Student: The target is a DUF2508 family protein from a Clostridiaceae bacterium.

Target sequence: MIGILKNNATKIFDRIREFDREKKEKKRLEMEYAMLQEELYKTNIQIRSAYNNFNNTTDKDCISYYLFLIKALEARYALLLKQAKDIDYA

Starting binder sequence: MESELLKAALDLAISQYSVADEKSDAKKKGDDAEVGKLSKKASKLLKEGERLRKYLDSEKKAAKDDDDDDALESVKQALNIVKKAEKLLKSE

Predicted complex (target, then binder):
């Protein structure tokens, strides 16, 4: 009887320890997702600025520069989106 | 800001601008064979630009009819991208 009670107490503490690990993992994933959302926001601002600069320039070399810059920023945005989608959160 | 129409316009405009730049360089070097080759490529890209602009004009009307300001902004930006690149390519 005493050995059974000690085993039950051990199972209860193991369950509490597993719950704490699950909580820490969920919090870590939530923080990573929040960091990706901040990077998405910043990248979107950079994209908007690049489009505005493209619209307001007539110089051939500047037009080329902003076309490539926009392409690179759009690719970065797509990569960040993929990383955010790979994170399972609820 | 990201949309498939903007991606298509960017890809086409980059191609149009690259051919315009290569054609300008070939003219400076007097490489008539390369100029001829690039002129054929330019004609194909301008044809694709005409098709994309017609599609974008249709999408612009749809966005206005739906009062979809975000879609309208994206289509206007895509049109501006293609038109600027085509203007340069046509001048070469």
């Amino acid at each position: 009887m005493i050995g059974i009670l000690k085993n039950n107490a051990t199972k209860i503490f193991d369950r509490i320890r597993e719950f704490d690990r699950e909580k820490k993992e969920k919090k870590r994933l939530e923080m990573e997702y929040a960091m990706l959302q901040e990077e998405l926001y910043k990248t979107n601002i950079q994209i908007r600025s690049a489009y505005n600069n493209f619209n307001n320039t007539t110089d051939k070399d500047c037009i080329s520069y902003y076309l490539f810059l926009i392409k690179a920023l759009e690719a970065r945005y797509a990569l960040l989106l993929k990383q955010a989608k790979d994170i399972d959160y609820a | 800001m990201e949309s498939e129409l903007l991606k298509a316009a960017l890809d086409l405009a980059i191609s149009q601008y690259s051919v315009a730049d290569e054609k300008s360089d070939a003219k400076k070097k007097g490489d008539d064979a390369e100029v001829g080759k690039l002129s054929k490529k330019a004609s194909k890209l301008l044809k694709e630009g005409e098709r994309l602009r017609k599609y974008l004009d249709s999408e612009k009307k749809a966005a206005k009819d739906d009062d979809d300001d975000d879609a309208l902004e994206s289509v206007k930006q895509a049109l501006n991208i293609v038109k600027k690149a085509e203007k340069l390519l046509k001048s070469e």

Tutor: Every structure and every effect on binding here is a computational judgment drawn from a modelled interface, and none is a measurement.

Student: Is the binder's Asp21Tyr variant predicted to lose affinity for the target?

Tutor: No, predicted affinity is preserved. Asp21, on the binder's first helix, forms a salt bridge with the target's Lys60. Tyrosine gives up the charge but lies against the target's Lys60 and Ser64 and hydrogen bonds to its Asp61. The new contacts seem to offset the lost one, and the starting design remains the parent.

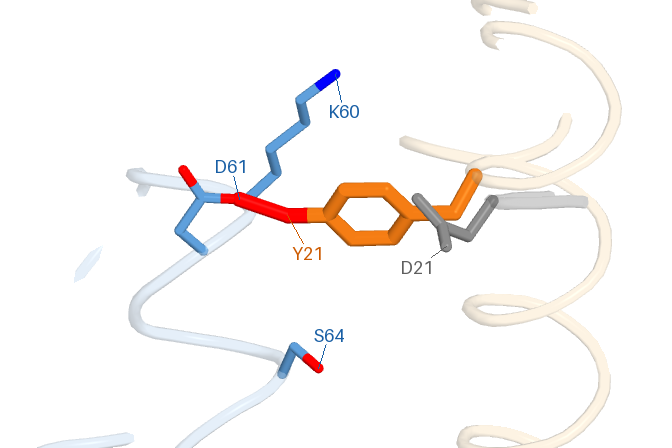
Asp21Tyr beside the target's Lys60, Asp61 and Ser64, with the old side chain gray, the new one orange and target residues blue. Each close-up shows one of several predicted models, with close polar atoms joined by dashes; only those that persist from model to model count as bonds in the text.

Student: True or false: compared with the parent, Leu88Met changes predicted binding very little.

Tutor: True. Leu88, on the binder's third helix, rests against the target's Lys60, and methionine does the same. Lysine has a long hydrocarbon stem beneath its charge, which either greasy side chain can plausibly cover. The parent keeps leucine.

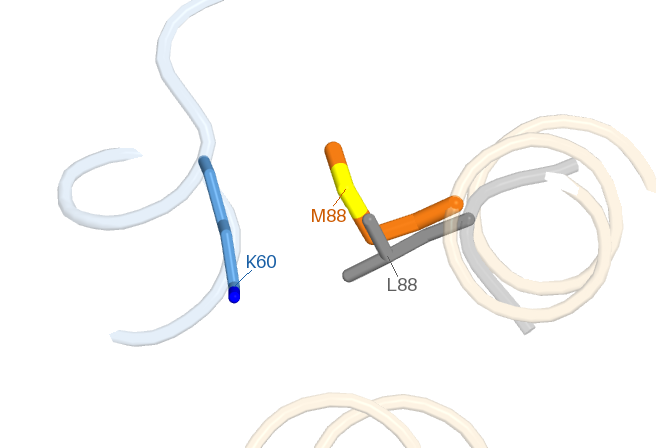
Leu88Met with the target's Lys60.

Student: Would swapping the parent for the Ala13Glu variant be expected to improve our hit?

Tutor: No, it is a large predicted setback. Ala13, on the first helix, sits against the target's Leu67. With glutamate there, the binder has no reliable modelled placement, so there are no new contacts to read. A longer, charged side chain probably fits poorly against that hydrophobic neighbor. Alanine stays.

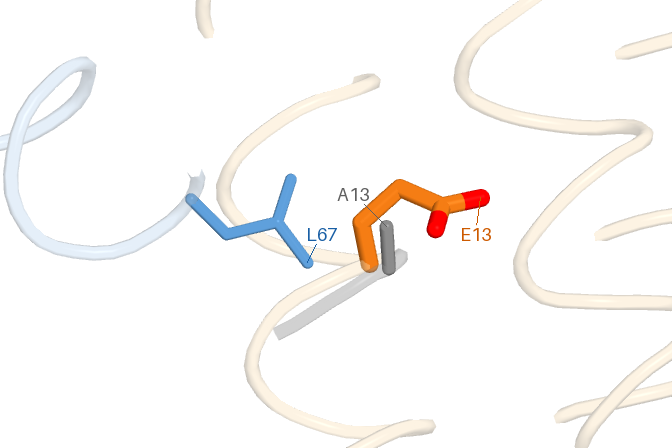
Ala13Glu with the target's Leu67.

Student: What is the expected binding outcome of Lys84Tyr?

Tutor: Probably greatly diminished binding. From the third helix, Lys84 lies along the target's Phe54 and hydrogen bonds to the backbone of its Phe54, Asn55 and Thr57, where a target helix gives way to a loop. The tyrosine variant yields no trustworthy complex. Lysine's flexible, positive tip suits the carbonyls exposed at a helix end, and a rigid ring likely cannot take its place. Lysine is retained.

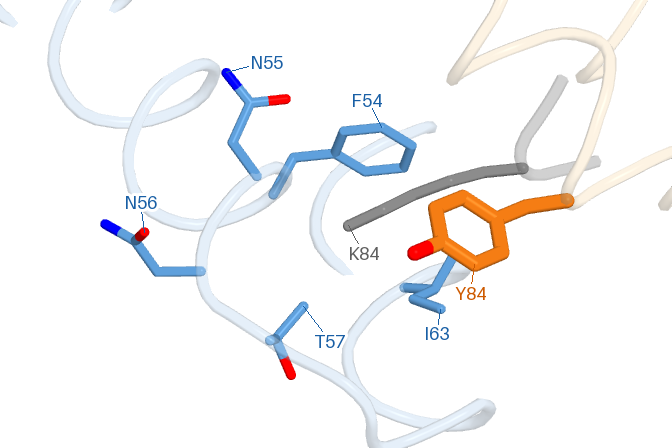
Lys84Tyr with the target's Phe54, Asn55, Asn56, Thr57 and Ile63.

Student: Does the variant combining Asp11Tyr, Ala13Val and Ile14Thr lose predicted affinity?

Tutor: Yes, a great deal, and its position on the target becomes uncertain. In the parent's first helix, Asp11 pairs with the target's Lys71, Ala13 meets its Leu67, and Ile14 covers its Leu67, Phe68 and Lys71. The substitutions remove a charge, enlarge a small side chain and make a hydrophobic one polar. Any of these could hurt, so I cannot single one out. None is kept.

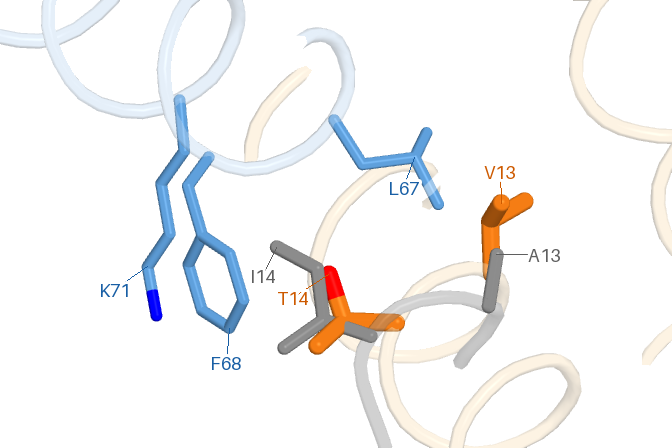
Ile14Thr and Ala13Val with the target's Leu67, Phe68 and Lys71.

Student: True or false: Glu2Asp leaves modelled binding much as it is in the parent.

Tutor: True. Position 2 is in the loop at the binder's start, and neither acid makes a lasting contact with the target. Shortening the side chain while keeping its charge appears to matter little there. The parent is unchanged.

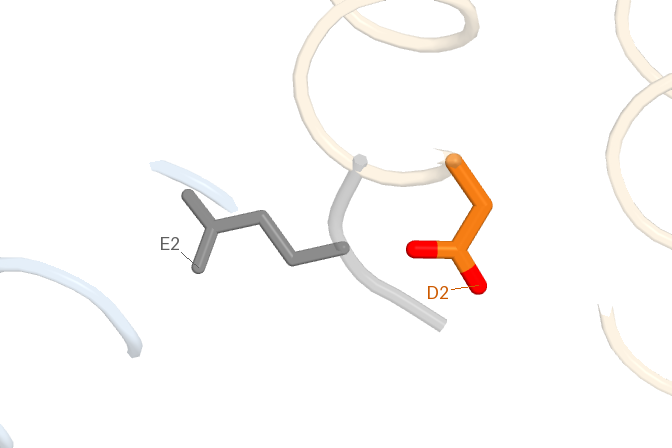
Glu2Asp, with the old binder laid onto the new pose and no target residue close enough to draw.

Student: Would replacing the parent with the Gln77Phe variant improve our hit, by prediction?

Tutor: No, it is predicted to be a lateral change. Gln77, on the third helix, leans on the target's Tyr51 and hydrogen bonds to its Asn55. Phenylalanine keeps Tyr51 and reaches the target's Ile70, but cannot make that bond. Elsewhere, the binder's Leu6 meets the target's Glu74, and the binder's Glu73 forms a salt bridge with the target's Arg48. These additions bring no net advantage, and glutamine stays.

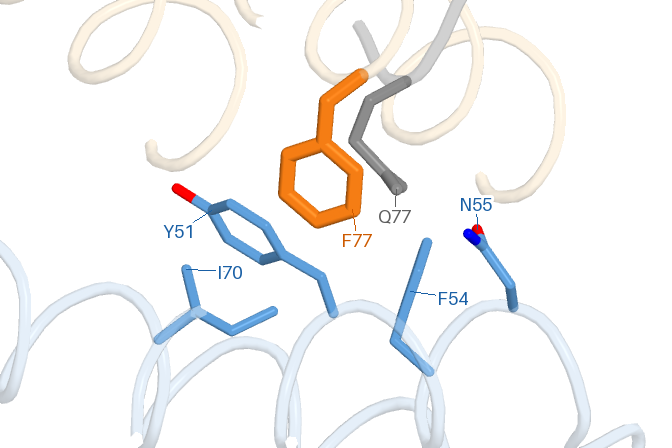
Gln77Phe with the target's Tyr51, Phe54, Asn55 and Ile70.

Student: What binding outcome should we expect from Met1Leu, Gln77Ala and Ile81Gln together?

Tutor: Probably much weaker binding, with no dependable arrangement of the two proteins. Met1, at the binder's tip, has no stable target contact. On the third helix, however, Gln77 engages the target's Tyr51 and Asn55, and Ile81 nestles against its Tyr51 and Phe54. Trimming one and making the other polar could leave those rings poorly covered, though the separate effects are unknown. The set is dropped.

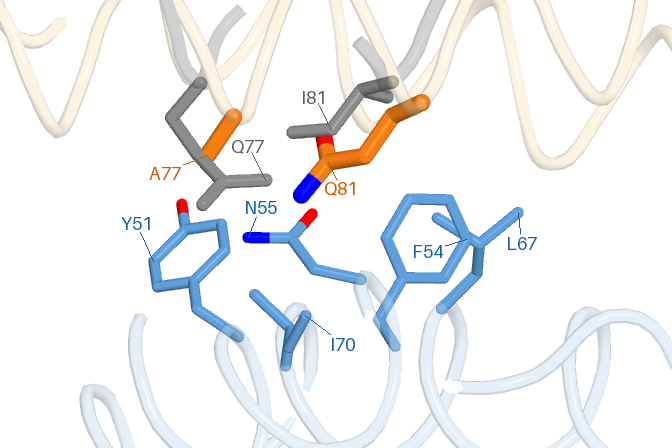
Ile81Gln and Gln77Ala with the target's Tyr51, Phe54, Asn55, Leu67 and Ile70.

Student: Is the Lys7Phe variant expected to lose affinity?

Tutor: No, it gains predicted affinity. Lys7, on the first helix, has no consistent partner on the target, whereas phenylalanine settles against the target's Lys71, Glu74 and Ala75. The binder's Leu6 and Leu10 also pick up the target's Glu74 and Lys71, respectively, although the binder's Gln77 loses its bond to the target's Asn55. The ring probably extends the buried surface by covering the alanine and the stems of the charged residues. This variant becomes the parent.

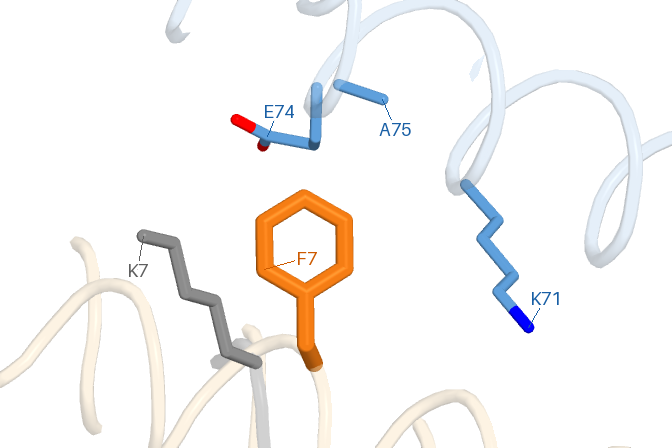
Lys7Phe with the target's Lys71, Glu74 and Ala75.

Student: True or false: against this parent, Gln77Asn makes very little difference to predicted binding.

Tutor: False; predicted binding improves. The shorter amide still lies against the target's Tyr51. The binder's Glu73 gains a salt bridge to the target's Arg48, while hydrogen bonds disappear between the binder's Tyr17 and the target's Lys60 backbone, and between the binder's Asn80 and the target's Asn55. A compact residue may let the helices sit together better, but this mixed exchange does not settle the reason. Asn77 joins Phe7 in the parent.

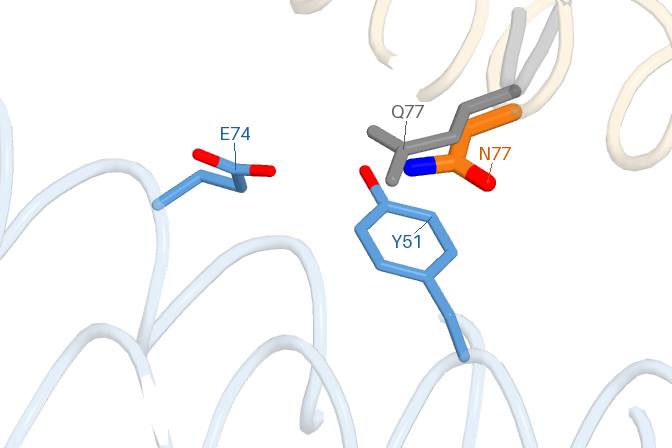
Gln77Asn with the target's Tyr51 and Glu74.

Student: Would moving to the Asp11Ser variant be expected to improve our hit?

Tutor: No, the prediction is a setback. The salt bridge from the binder's Asp11 to the target's Lys71 becomes a neutral hydrogen bond. The binder's Leu10 gains contact with the target's Glu74, and its Ile81 with the target's Ile70, but evidently not enough to compensate. A negative charge seems the better match for that lysine, and aspartate stays.

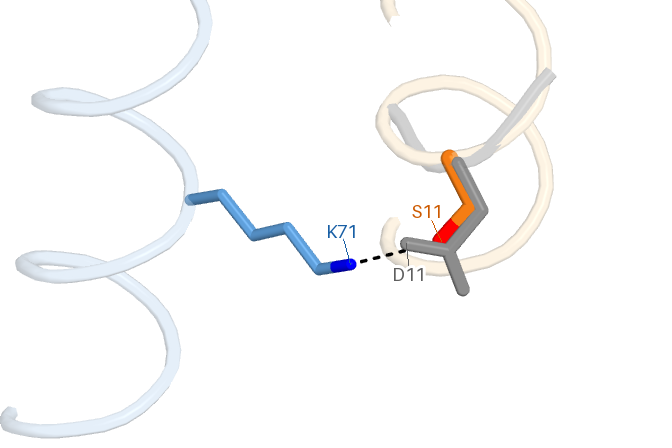
Asp11Ser with the target's Lys71.

Student: What is the expected effect of Asn77Lys on binding?

Tutor: Probably diminished binding. Lysine keeps the contact with the target's Tyr51 and adds a salt bridge to its Glu74, and the binder's Tyr17, Ser24 and Asn80 gain contacts too. But the binder's Glu73 parts from the target's Arg48, its Ile81 leaves the target's Phe54, and its Lys84 loses the bond to the target's Asn55 backbone. The long side chain may gain its charge pair by unsettling the third helix. The parent keeps asparagine.

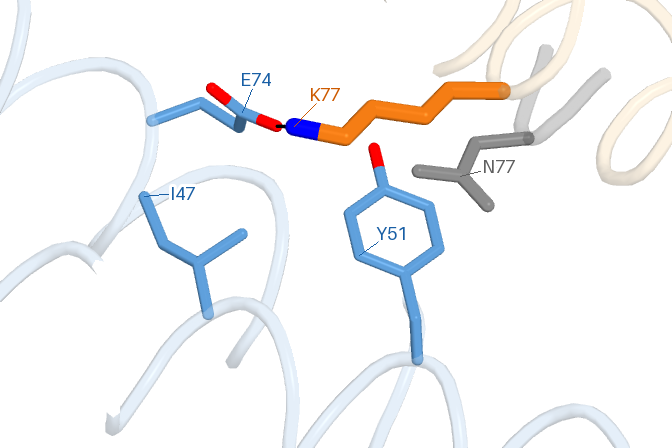
Asn77Lys with the target's Ile47, Tyr51 and Glu74.

Student: Does the Asn77Phe variant lose affinity in the predictions?

Tutor: Yes, predicted affinity is lost. Like asparagine, the ring meets the target's Tyr51. The binder's Tyr17 and Asn80 recover their hydrogen bonds, but its Lys84 loses the one to the target's Phe54 backbone. Phenylalanine only matches glutamine in the starting design, and asparagine outdoes glutamine, so the results fit a preference for a shorter side chain here. Asn77 stays.

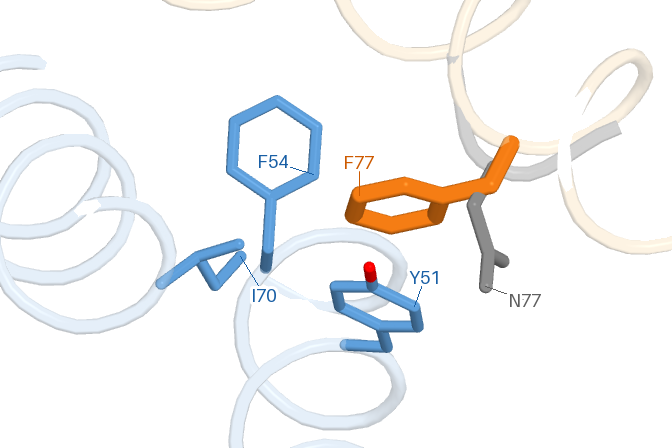
Asn77Phe with the target's Tyr51, Phe54 and Ile70.

Student: True or false: relative to the parent, Ile14Tyr changes computed binding very little.

Tutor: False; computed binding deteriorates sharply. The binder's Ile14 fits against the target's Leu67 and Phe68, while tyrosine holds only Leu67, and the neighboring binder residue Ala13 loses touch with that leucine. New contacts from the binder's Tyr17 and Lys84 do not rescue it. The long ring is probably the wrong shape for this hydrophobic patch, and isoleucine is retained.

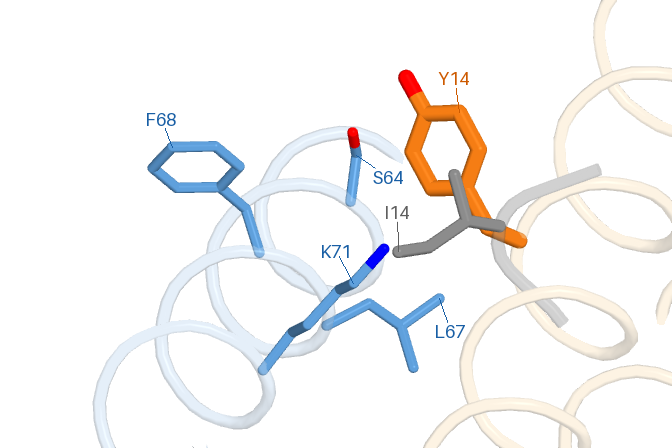
Ile14Tyr with the target's Ser64, Leu67, Phe68 and Lys71.

Student: Would swapping the parent for a variant with Gln16Leu, Gly36Ala and Ala85Thr improve our hit, as modelled?

Tutor: Yes, a predicted improvement. Positions 16 and 36, on the first and second helices, stay clear of the target before and after. On the third helix, Ala85 has no regular contact, while threonine just grazes the target's Phe54 and Leu67. The binder's Ile81 also reaches the target's Ile70. Threonine may fill a small gap, and leucine and alanine may steady their helices, but the credit cannot be divided. All three enter the parent.

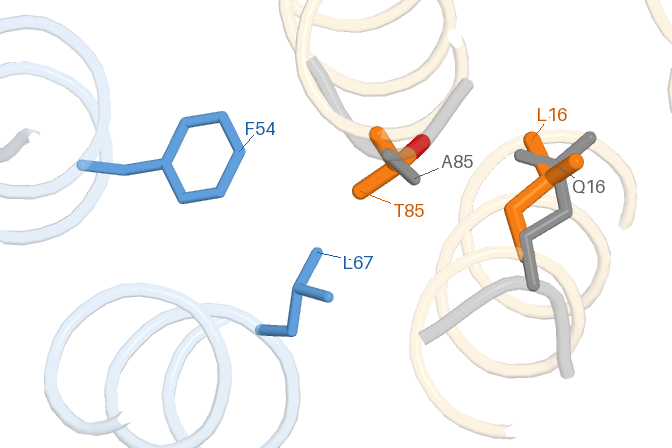
Ala85Thr and Gln16Leu with the target's Phe54 and Leu67.

Student: What is the predicted binding outcome of Leu88Phe?

Tutor: Probably diminished binding. The ring rests on the target's Lys60 as leucine does, and the binder's Tyr17 shifts from the target's Ser64 to its Ile63. The binder's Asn80 regains its bond to the target's Asn55, but its Ile81 loses the target's Ile70 and its Lys84 loses the bond to the target's Phe54 backbone. Since flexible methionine is tolerated in the starting design, the ring's rigid bulk may be the trouble. Leucine stays.

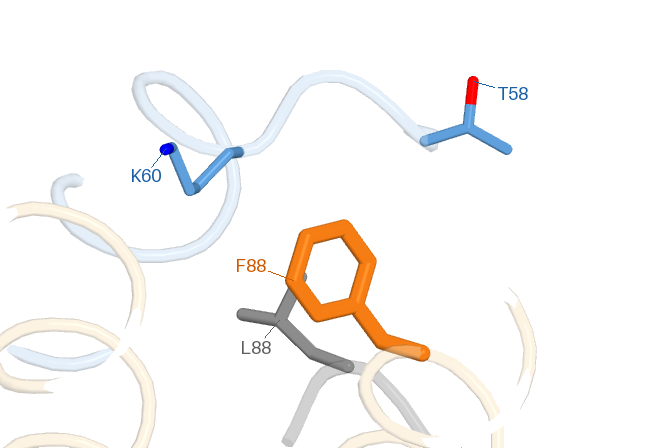
Leu88Phe with the target's Thr58 and Lys60.

Student: Is a variant with Glu2Ser, Leu52Phe and Leu88Phe predicted to lose affinity?

Tutor: Yes, predicted affinity falls. Binder positions 2, in the opening loop, and 52, on the second helix, do not engage the target with either residue. Phe88 meets the target's Ile63 as well as its Lys60, but the binder's Tyr17 loses that lysine, and its Lys84 trades the target's Ile63 for Thr57. Leu88Phe is unfavorable alone, so it is the likeliest cause. The parent stands.

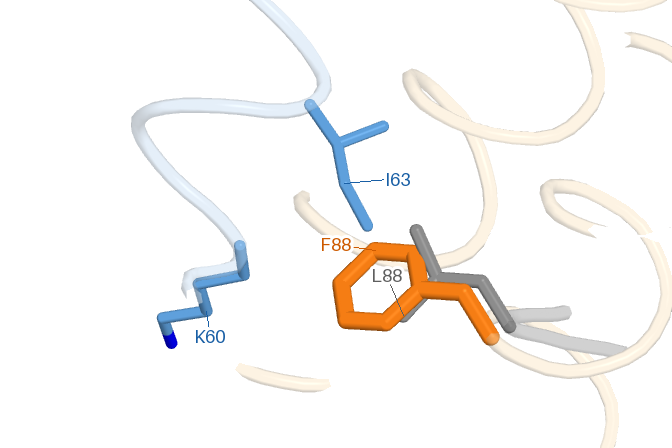
Leu88Phe with the target's Lys60 and Ile63.

Student: True or false: Met1Asn, Lys41Glu and Leu88Phe together change predicted binding very little.

Tutor: False; predicted binding deteriorates. Neither the binder's first residue nor position 41, on its second helix, holds a contact with the target before or after. Phe88 keeps leucine's contact with the target's Lys60, while the binder's Ile81 again loses the target's Ile70. This resembles Leu88Phe alone, and the set is not adopted.

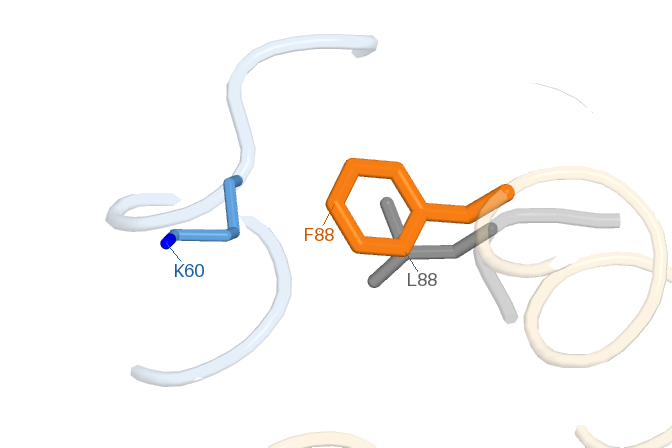
Leu88Phe with the target's Lys60.

Student: Which design is best overall?

Tutor: The one carrying Lys7Phe, Gln16Leu, Gly36Ala, Gln77Asn and Ala85Thr. Its predicted binding is far better than the starting design's, and its interface is modelled with confidence.

Final binder sequence: MESELLFAALDLAISLYSVADEKSDAKKKGDDAEVAKLSKKASKLLKEGERLRKYLDSEKKAAKDDDDDDALESVKNALNIVKKTEKLLKSE

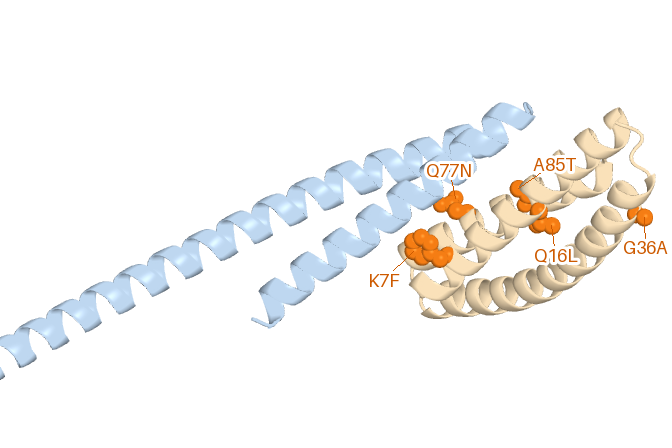
The whole final complex, with the target pale blue, the binder pale orange and the side chains that differ from the start as orange spheres.

Student: So what does this target want from a binder?

Tutor: The predictions favor a closely fitted hydrophobic face on the binder's first and third helices, bordered by charge pairs. On the first helix, that means an aromatic ring at 7 over the target's Lys71, Glu74 and Ala75, an acid at 11 for its Lys71, a small nonpolar residue at 13, and isoleucine at 14 for its Leu67 and Phe68. The binder's Leu6, Leu10 and Tyr17 complete that face, though none is varied here. Position 21 accepts aspartate or tyrosine beside the target's Lys60.

On the third helix, they favor compact asparagine at 77 against the target's Tyr51, lysine at 84 for the backbone around its Phe54, Asn55 and Thr57, and leucine or methionine at 88. The binder's Glu73 pairs with the target's Arg48, and its Ile81 covers the target's Tyr51, Phe54 and Ile70, although neither is tested alone. Leu16, Ala36 and Thr85 in the binder are supported only as a group.

The predictions argue against glutamate at binder position 13, tyrosine at 14 or 84, serine at 11, phenylalanine at 88, and replacing Asn77 with lysine or phenylalanine. A ring is favored where it covers unused target surface, as at 7, and tends to be disfavored where the existing side chain already fits.